# Changing a minibinder against a bacterial flavin reductase domain protein

The target was a bacterial FMN-binding protein with a flavin reductase domain.

Target sequence: MDTRALRQCLGRFTTGVTVVTCRDGDRVHGITVNSFTSVSLEPPLVLVSIARSAKACELLAERSFAVNILGAHQRELALHFAGRPQGGLEIPWEDGRLAPRLAGCLAYLECSPWQAYNGGDHVLYLGRVEAFSHGDGEPLVFFAGVLGPLGEVGQEVLSRQVR

Starting binder: SPEWTEENRIKYDANQHLGPVWDYAEATGDPELFQMGMEGDVLAVLAYLGEVNLELAALVERILREARERAAAQ

Computed backbone of the complex, before any changes:
Amino acid sequence: MDTRALRQCLGRFTTGVTVVTCRDGDRVHGITVNSFTSVSLEPPLVLVSIARSAKACELLAERSFAVNILGAHQRELALHFAGRPQGGLEIPWEDGRLAPRLAGCLAYLECSPWQAYNGGDHVLYLGRVEAFSHGDGEPLVFFAGVLGPLGEVGQEVLSRQVR
Amino acid sequence: SPEWTEENRIKYDANQHLGPVWDYAEATGDPELFQMGMEGDVLAVLAYLGEVNLELAALVERILREARERAAAQ
Repeated sequence: MDTRALRQCLGRFTTGVTVVTCRDGDRVHGITVNSFTSVSLEPPLVLVSIARSAKACELLAERSFAVNILGAHQRELALHFAGRPQGGLEIPWEDGRLAPRLAGCLAYLECSPWQAYNGGDHVLYLGRVEAFSHGDGEPLVFFAGVLGPLGEVGQEVLSRQVR
Repeated sequence: SPEWTEENRIKYDANQHLGPVWDYAEATGDPELFQMGMEGDVLAVLAYLGEVNLELAALVERILREARERAAAQ
């Protein structure tokens, strides 16, 4: 299997960007994830797919977590929680009902753990939605390896294809 | 948990030290390398860099070696 070609193919499926957040003892933990999907409305279920090499796999099976859907202005948060710290970035932590959240996001979903499934080199974590909210704004988008506002991502990807 | 193996802890540790790789990915506009970084896939990063930037590949190998040494010292 050509993993590079598969990764490129999968990248054609445009997504929003989330940061999944939970407590880790006295500290908070977050991880940037774009492999998020809704699963069910009754019961209200969502799914995130987390790499087994992520610390979140130690944490999420038995802990409540929040899915923070990022707005266009939050590229630095996405980079930070993807393992590239941003100097001078203040992380806008806030307390949620079940889990820590990030302030200023396009939406959030606070989840209790529902089920974890083997997904090969990932684990699929289903969460039962216990609280949620959304606001106005434009999404942060990931498409073909480019992260940014919706209109800018499309133009950047097209300019790289036209040579 | 059974998913948090020593091998996965080593990969996680190594991934926390890839700042120079992410600087390179941003500077060159390399979307494939950027995507691997967003996924935290340090072995894919190493394999890719071995084809496009041998100096950074050597850095990633050292980072992995040091992460293994830290794990062995526990």

None of these binders was made or assayed; all structures and binding effects are predictions.

## 1. Asn8Tyr/Gln35His

Introduced into the starting binder, the first parent, Asn8Tyr/Gln35His produced a large loss in predicted binding. Binder Asn8 in helix 1 and Gln35 in helix 2 had hydrogen-bonded to the target backbone at Arg52 and Arg7, respectively. The mutant could not be placed reliably on the target. Rings may fit poorly where these amides reached the backbone, but neither change was tried alone.

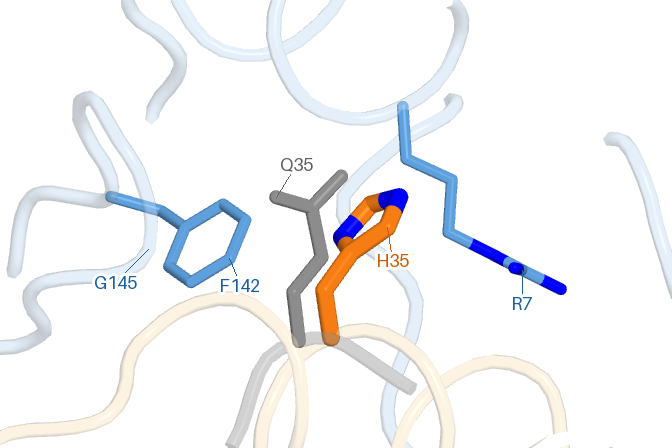
Gln35His, with the old side chain gray, the new one orange, and target Arg7, Phe142 and Gly145 blue. Dashes in these pictures mark polar contacts in a single prediction; a bond that most other predictions lack is treated as absent in the text.

## 2. Trp4Glu

When the binder took on Trp4Glu, its predicted engagement was severely impaired. Trp4, in the binder's opening loop, had rested against target Ser53, Ala54, Lys55 and Glu58. No dependable complex emerged, plausibly because glutamate removed a broad aromatic surface and brought negative charge near target Glu58.

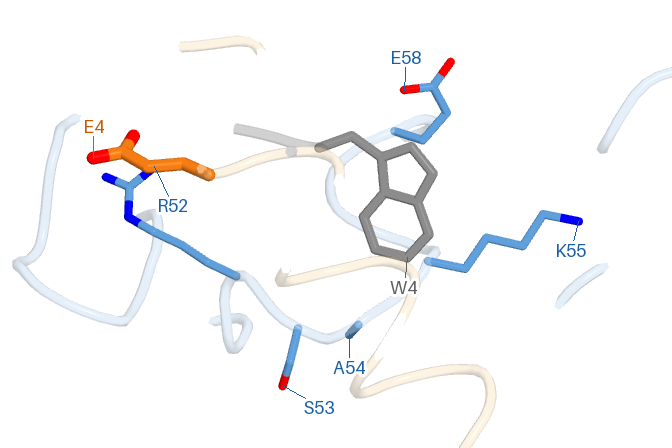
Trp4Glu overlaid on the parent's pose, beside target Arg52 through Lys55 and Glu58.

## 3. Ala47Ile

The predicted affinity of the Ala47Ile mutant came out behind the parent's. Binder Ala47, in helix 3, had only grazed target Arg4. The mutant's placement was uncertain, so contacts do not explain the loss, though a branched side chain may have been too bulky.

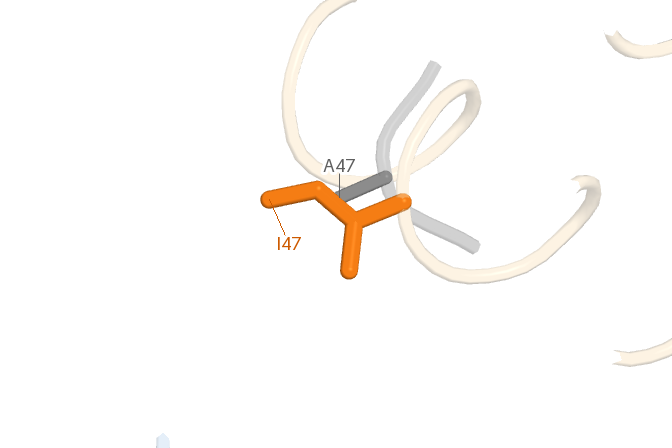
Ala47Ile on the binder, with no target residue near enough to draw.

## 4. Ala44Ile/Glu51Gly

With Ala44Ile/Glu51Gly in place, predicted binding fell sharply. In binder helix 3, Ala44 had brushed target Arg7, and Glu51 had formed a salt bridge with target Arg4. Glycine cannot make that bridge and tends to loosen helices, while isoleucine adds bulk. Either could explain why no convincing pose was found.

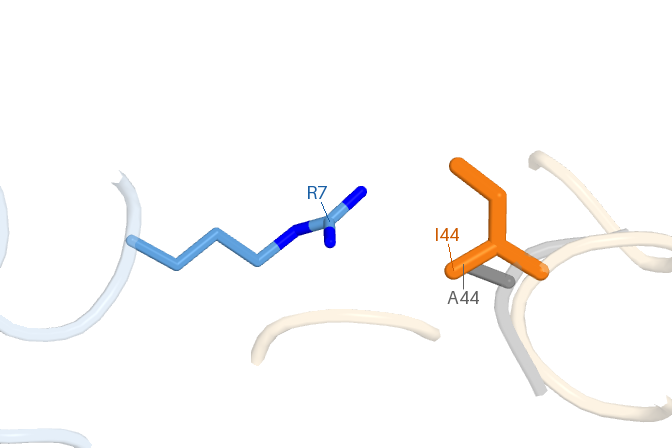
Ala44Ile beside target Arg7.

## 5. Asp41Leu

Asp41Leu produced a large loss in computed binding. Asp41, in a binder loop, had paired with the positive charge of target Arg7. Leucine is similarly shaped but nonpolar, and the mutant had no trustworthy bound arrangement. The carboxylate probably mattered, for the salt bridge or for the loop's shape.

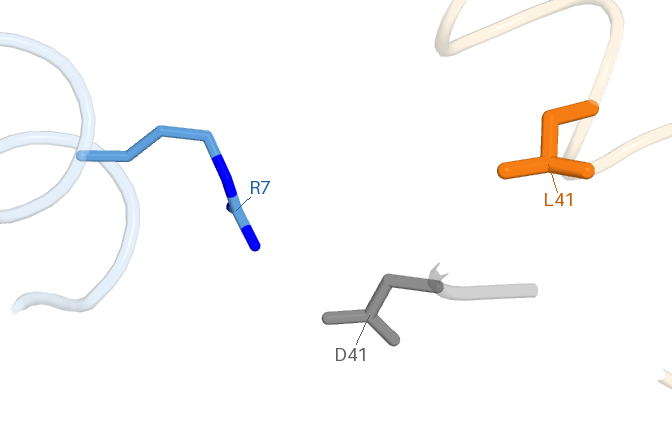
Asp41Leu overlaid on the parent's pose, beside target Arg7.

## 6. Glu26Trp/Gln35Trp

Once the binder carried Glu26Trp/Gln35Trp, its modelled engagement was greatly weakened. Binder Glu26 in helix 1 had made salt bridges with target Arg75 and Arg84, while binder Gln35 had lain against target Arg7 and Phe142. The mutant's position was unresolved. Lost charge pairing, a lost backbone hydrogen bond or crowding by the large rings could each have contributed.

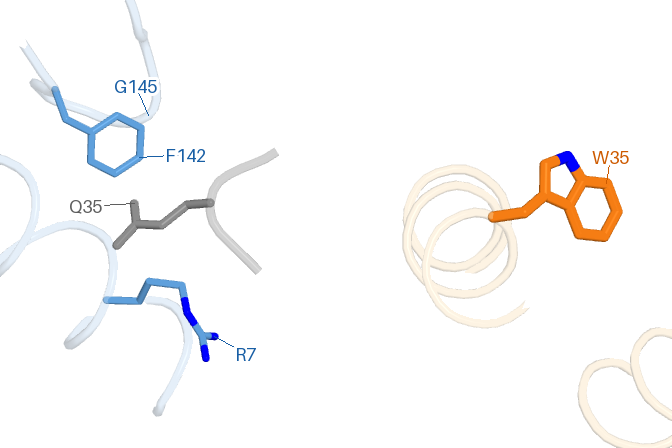
Gln35Trp overlaid on the parent's pose, with target Arg7, Phe142 and Gly145.

## 7. Tyr12Arg/Asn15Val

Set against the parent, Tyr12Arg/Asn15Val came out far behind in predicted affinity. In binder helix 1, Tyr12 had leaned on target Ala54 and Lys55, and Asn15 had skimmed target Ala82 and Gly83. Arginine might repel that lysine, and valine suits helices poorly, but without a reliable complex these remain guesses.

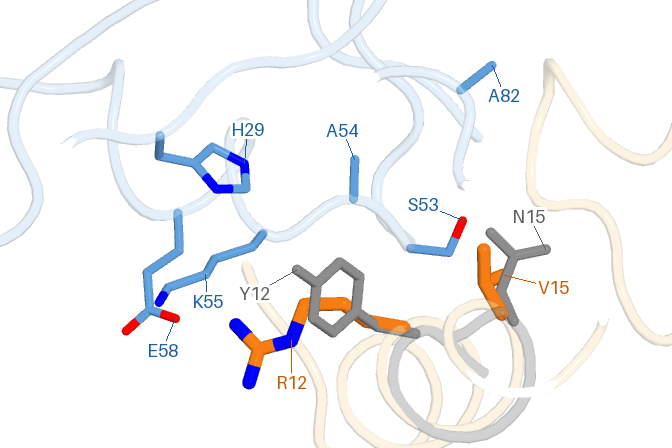
Tyr12Arg/Asn15Val among target residues including Ala54, Lys55 and Ala82.

## 8. Asn8Met

With Asn8Met alone, predicted binding dropped steeply, and no credible pose remained. Methionine cannot donate the hydrogen bond that binder Asn8 had made to the backbone of target Arg52. Together with the first mutant, this suggested that the target loop favors a small polar partner.

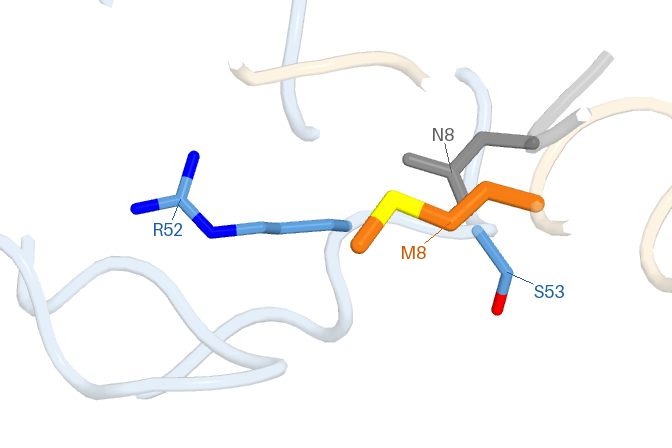
Asn8Met beside target Arg52 and Ser53.

## 9. Pro31Asn

Introduced into the parent, Pro31Asn produced a large gain in predicted binding. Pro31, in binder helix 2, had sat against target Gly145 and Arg160. Asparagine kept both contacts and added a hydrogen bond to that arginine. Its amide oxygen is a natural acceptor for arginine, which may explain the gain, although releasing proline's backbone constraint could also have helped. This mutant became the parent.

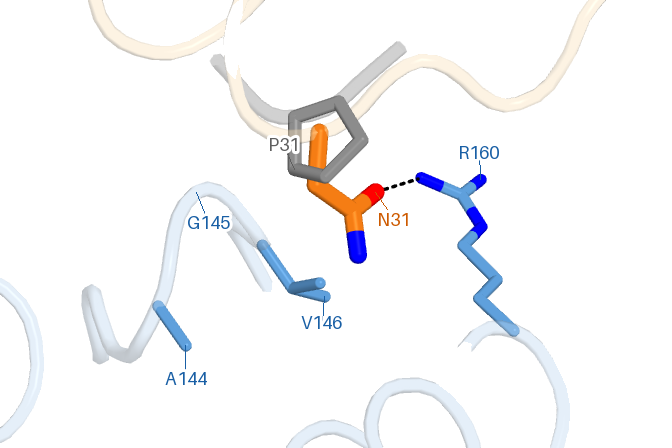
Pro31Asn with target Ala144, Gly145, Val146 and Arg160.

## 10. Gly19Thr/Gly37Leu

When the binder took on Gly19Thr/Gly37Leu, its predicted engagement was greatly enhanced. Binder position 19 in helix 1 went from no consistent contact to grazing target Pro85, while position 37 in helix 2 still only brushed target Ala82. Binder Tyr12 also regained its packing against target Ala54.

These small differences hardly explain the gain. Replacing flexible glycines may have steadied the helices, though neither change can be credited separately. Both joined Pro31Asn in the new parent.

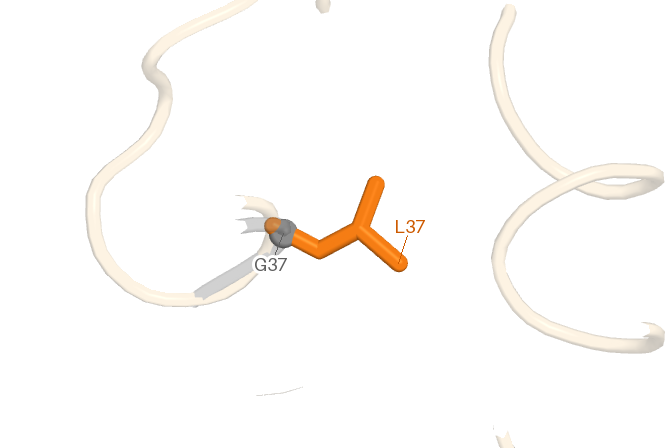
Gly37Leu on the binder, with no target residue near enough to draw.

## 11. Trp22Val/Gly29Ala

The computed affinity of Trp22Val/Gly29Ala came out far behind the new parent's. Binder Trp22 in helix 1 had covered target Leu79, Ala82 and Arg84, and the loop backbone at binder Gly29 had hydrogen-bonded to target Arg160. The mutant could not be positioned with confidence. Valine was probably too small to span that patch, and alanine may have strained the loop.

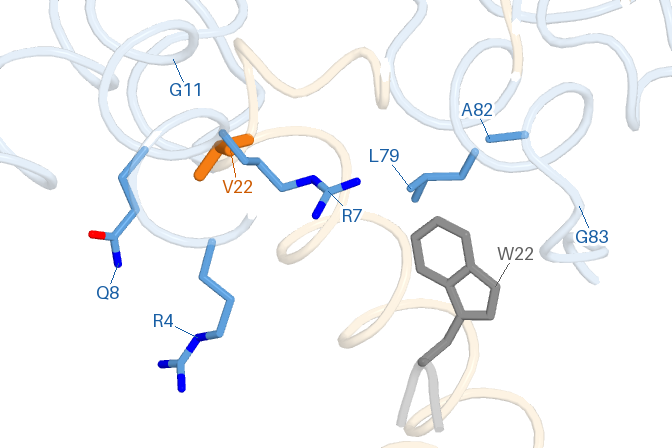
Trp22Val overlaid on the parent's pose, with target residues including Leu79, Ala82 and Gly83.

## 12. Trp22Tyr/Gln35Leu

With Trp22Tyr/Gln35Leu in place, predicted binding fell heavily. Binder Tyr22 still met target Arg84 but no longer packed against Leu79 or Ala82. Binder Leu35 stayed against target Arg7 and Phe142 without the backbone hydrogen bond. Elsewhere, binder Met38 traded target Leu147 for Leu79, and binder Glu39 gained packing against target Arg7. These adjustments apparently could not offset the smaller ring, the missing amide, or both.

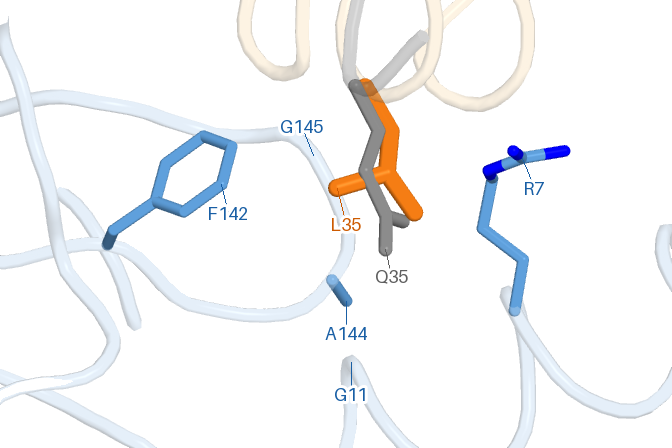
Gln35Leu with target residues including Arg7, Phe142 and Gly145.

## 13. Tyr12Asp/Met36Glu

Tyr12Asp/Met36Glu produced a loss in modelled binding. Binder Asp12 only skimmed target Ser53, Ala54 and Lys55, whereas tyrosine had packed against the latter two. In binder helix 2, Glu36 kept methionine's contact with target Arg7 and added a salt bridge, and Glu39 gained packing on the same arginine. Losing the ring may have outweighed another acid beside an arginine that already had acidic partners.

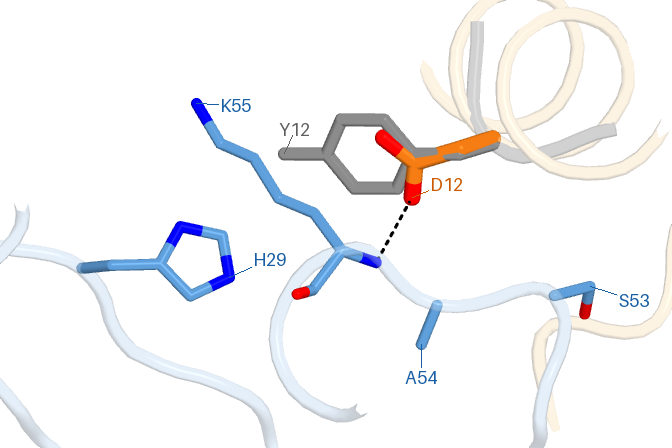
Tyr12Asp with target His29, Ser53, Ala54 and Lys55.

## 14. Gly29Ser/Glu32Asn

Once the binder carried Gly29Ser/Glu32Asn, its predicted engagement was badly impaired. Binder Gly29 had bonded to target Arg160, and Glu32 in helix 2 had made a salt bridge with target Arg4 and a hydrogen bond with target Gln8. Neither replacement held a lasting contact.

The binder also shifted, losing its Glu3 salt bridge to target Arg52, its Trp4 hydrogen bond to target Glu58 and its Asn31 packing against target Arg160. An altered loop or a missing charge seems to have disturbed distant contacts too.

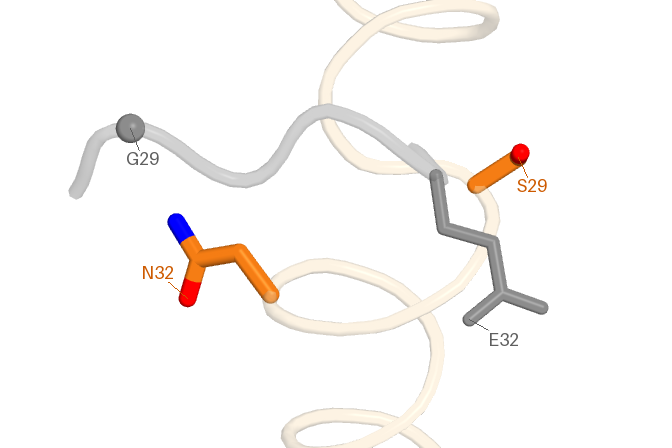
Gly29Ser/Glu32Asn, with the parent overlaid on the mutant's pose and no target residue near enough to draw.

## 15. Asp23Gln

The predicted affinity of Asp23Gln came out about even with that of the parent, which was retained. Binder Asp23 in helix 1 had formed a salt bridge with target Arg84, which glutamine scarcely reached. The bridge appeared dispensable, perhaps because binder Glu26 also paired with that arginine.

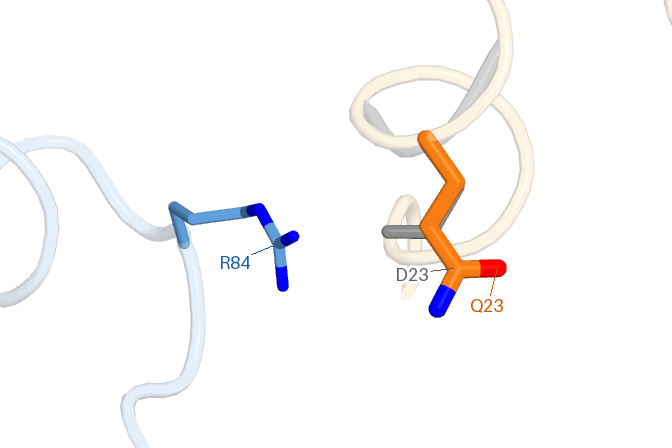
Asp23Gln beside target Arg84.

## 16. Asn8Gln/Glu51Gly

With Asn8Gln/Glu51Gly in place, computed binding fell. Binder Gln8 still lay against target Arg52 and Ser53 but lacked the backbone hydrogen bond, suggesting that the amide's reach matters. Binder Gly51 gave up the bridge to target Arg4. Binder Trp4 switched its hydrogen bond from target Glu58 to the backbone of target Arg52, and binder Glu3 lost its bridge to that arginine. Either change could account for the decline.

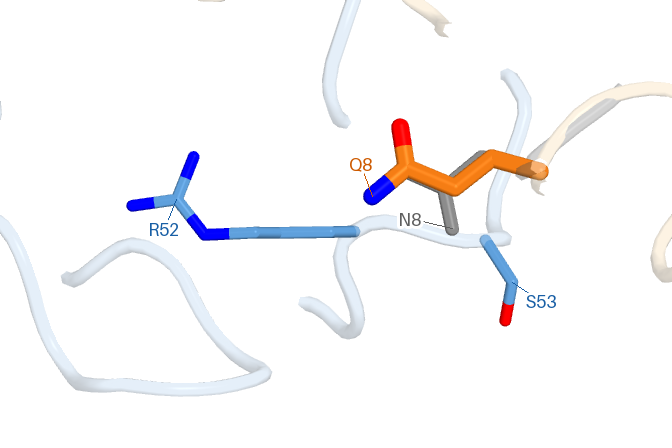
Asn8Gln beside target Arg52 and Ser53.

## 17. Asn15Thr

Introduced into the parent, Asn15Thr made essentially no difference to predicted binding and was not carried forward. Binder Asn15 had lightly touched target Ala82 and Gly83, and threonine brushed only the latter. Binder Tyr12 lost its packing against target Ala54, so that contact alone probably counted for little.

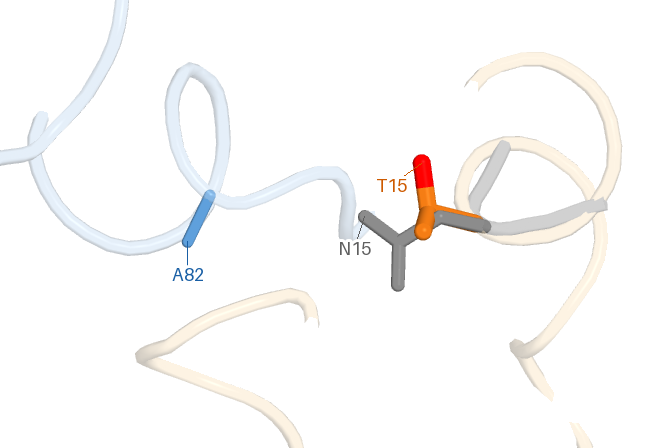
Asn15Thr beside target Ala82.

## What this target wants from a binder

The best design was Gly19Thr/Pro31Asn/Gly37Leu, from mutant 10. It had a confidently modelled interface and was predicted to bind far better than the start.

Final binder: SPEWTEENRIKYDANQHLTPVWDYAEATGDNELFQMLMEGDVLAVLAYLGEVNLELAALVERILREARERAAAQ

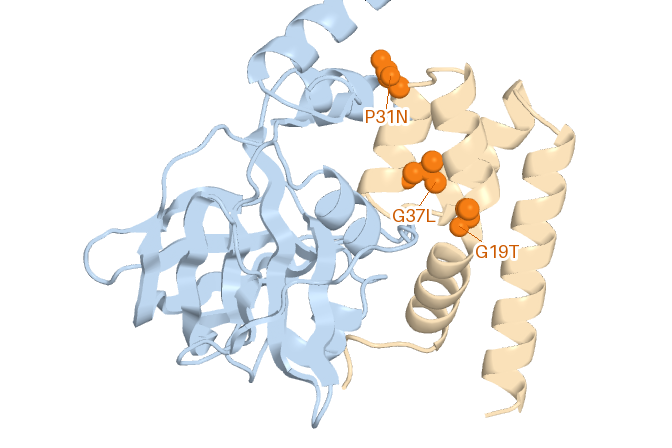
The final complex, with the target pale blue, the binder pale orange, and Gly19Thr/Pro31Asn/Gly37Leu as orange spheres.

The predictions favor acidic side chains facing the target's arginines. The clearest case was binder Asp41 opposite target Arg7, while evidence for binder Glu26, Glu32 and Glu51 came only from paired changes. Not every bridge counted, as binder Asp23 showed.

They also favor a large aromatic side chain at binder position 4, and probably at 12 and 22. Binder Phe34 and Met38 covered the hydrophobic patch around target Phe142 and Leu147 but were never varied. Amides suited the polar sites: asparagine at binder position 8 and probably glutamine at 35 to reach the target backbone, and asparagine at 31 beside target Arg160, although that hydrogen bond did not persist in the final model.

Finally, the predictions favor threonine and leucine together over the helical glycines at binder positions 19 and 37, while loop Gly29 is probably best kept. They argue against shrinking the aromatic residues, replacing the backbone-binding amides, or adding branched bulk at binder Ala47.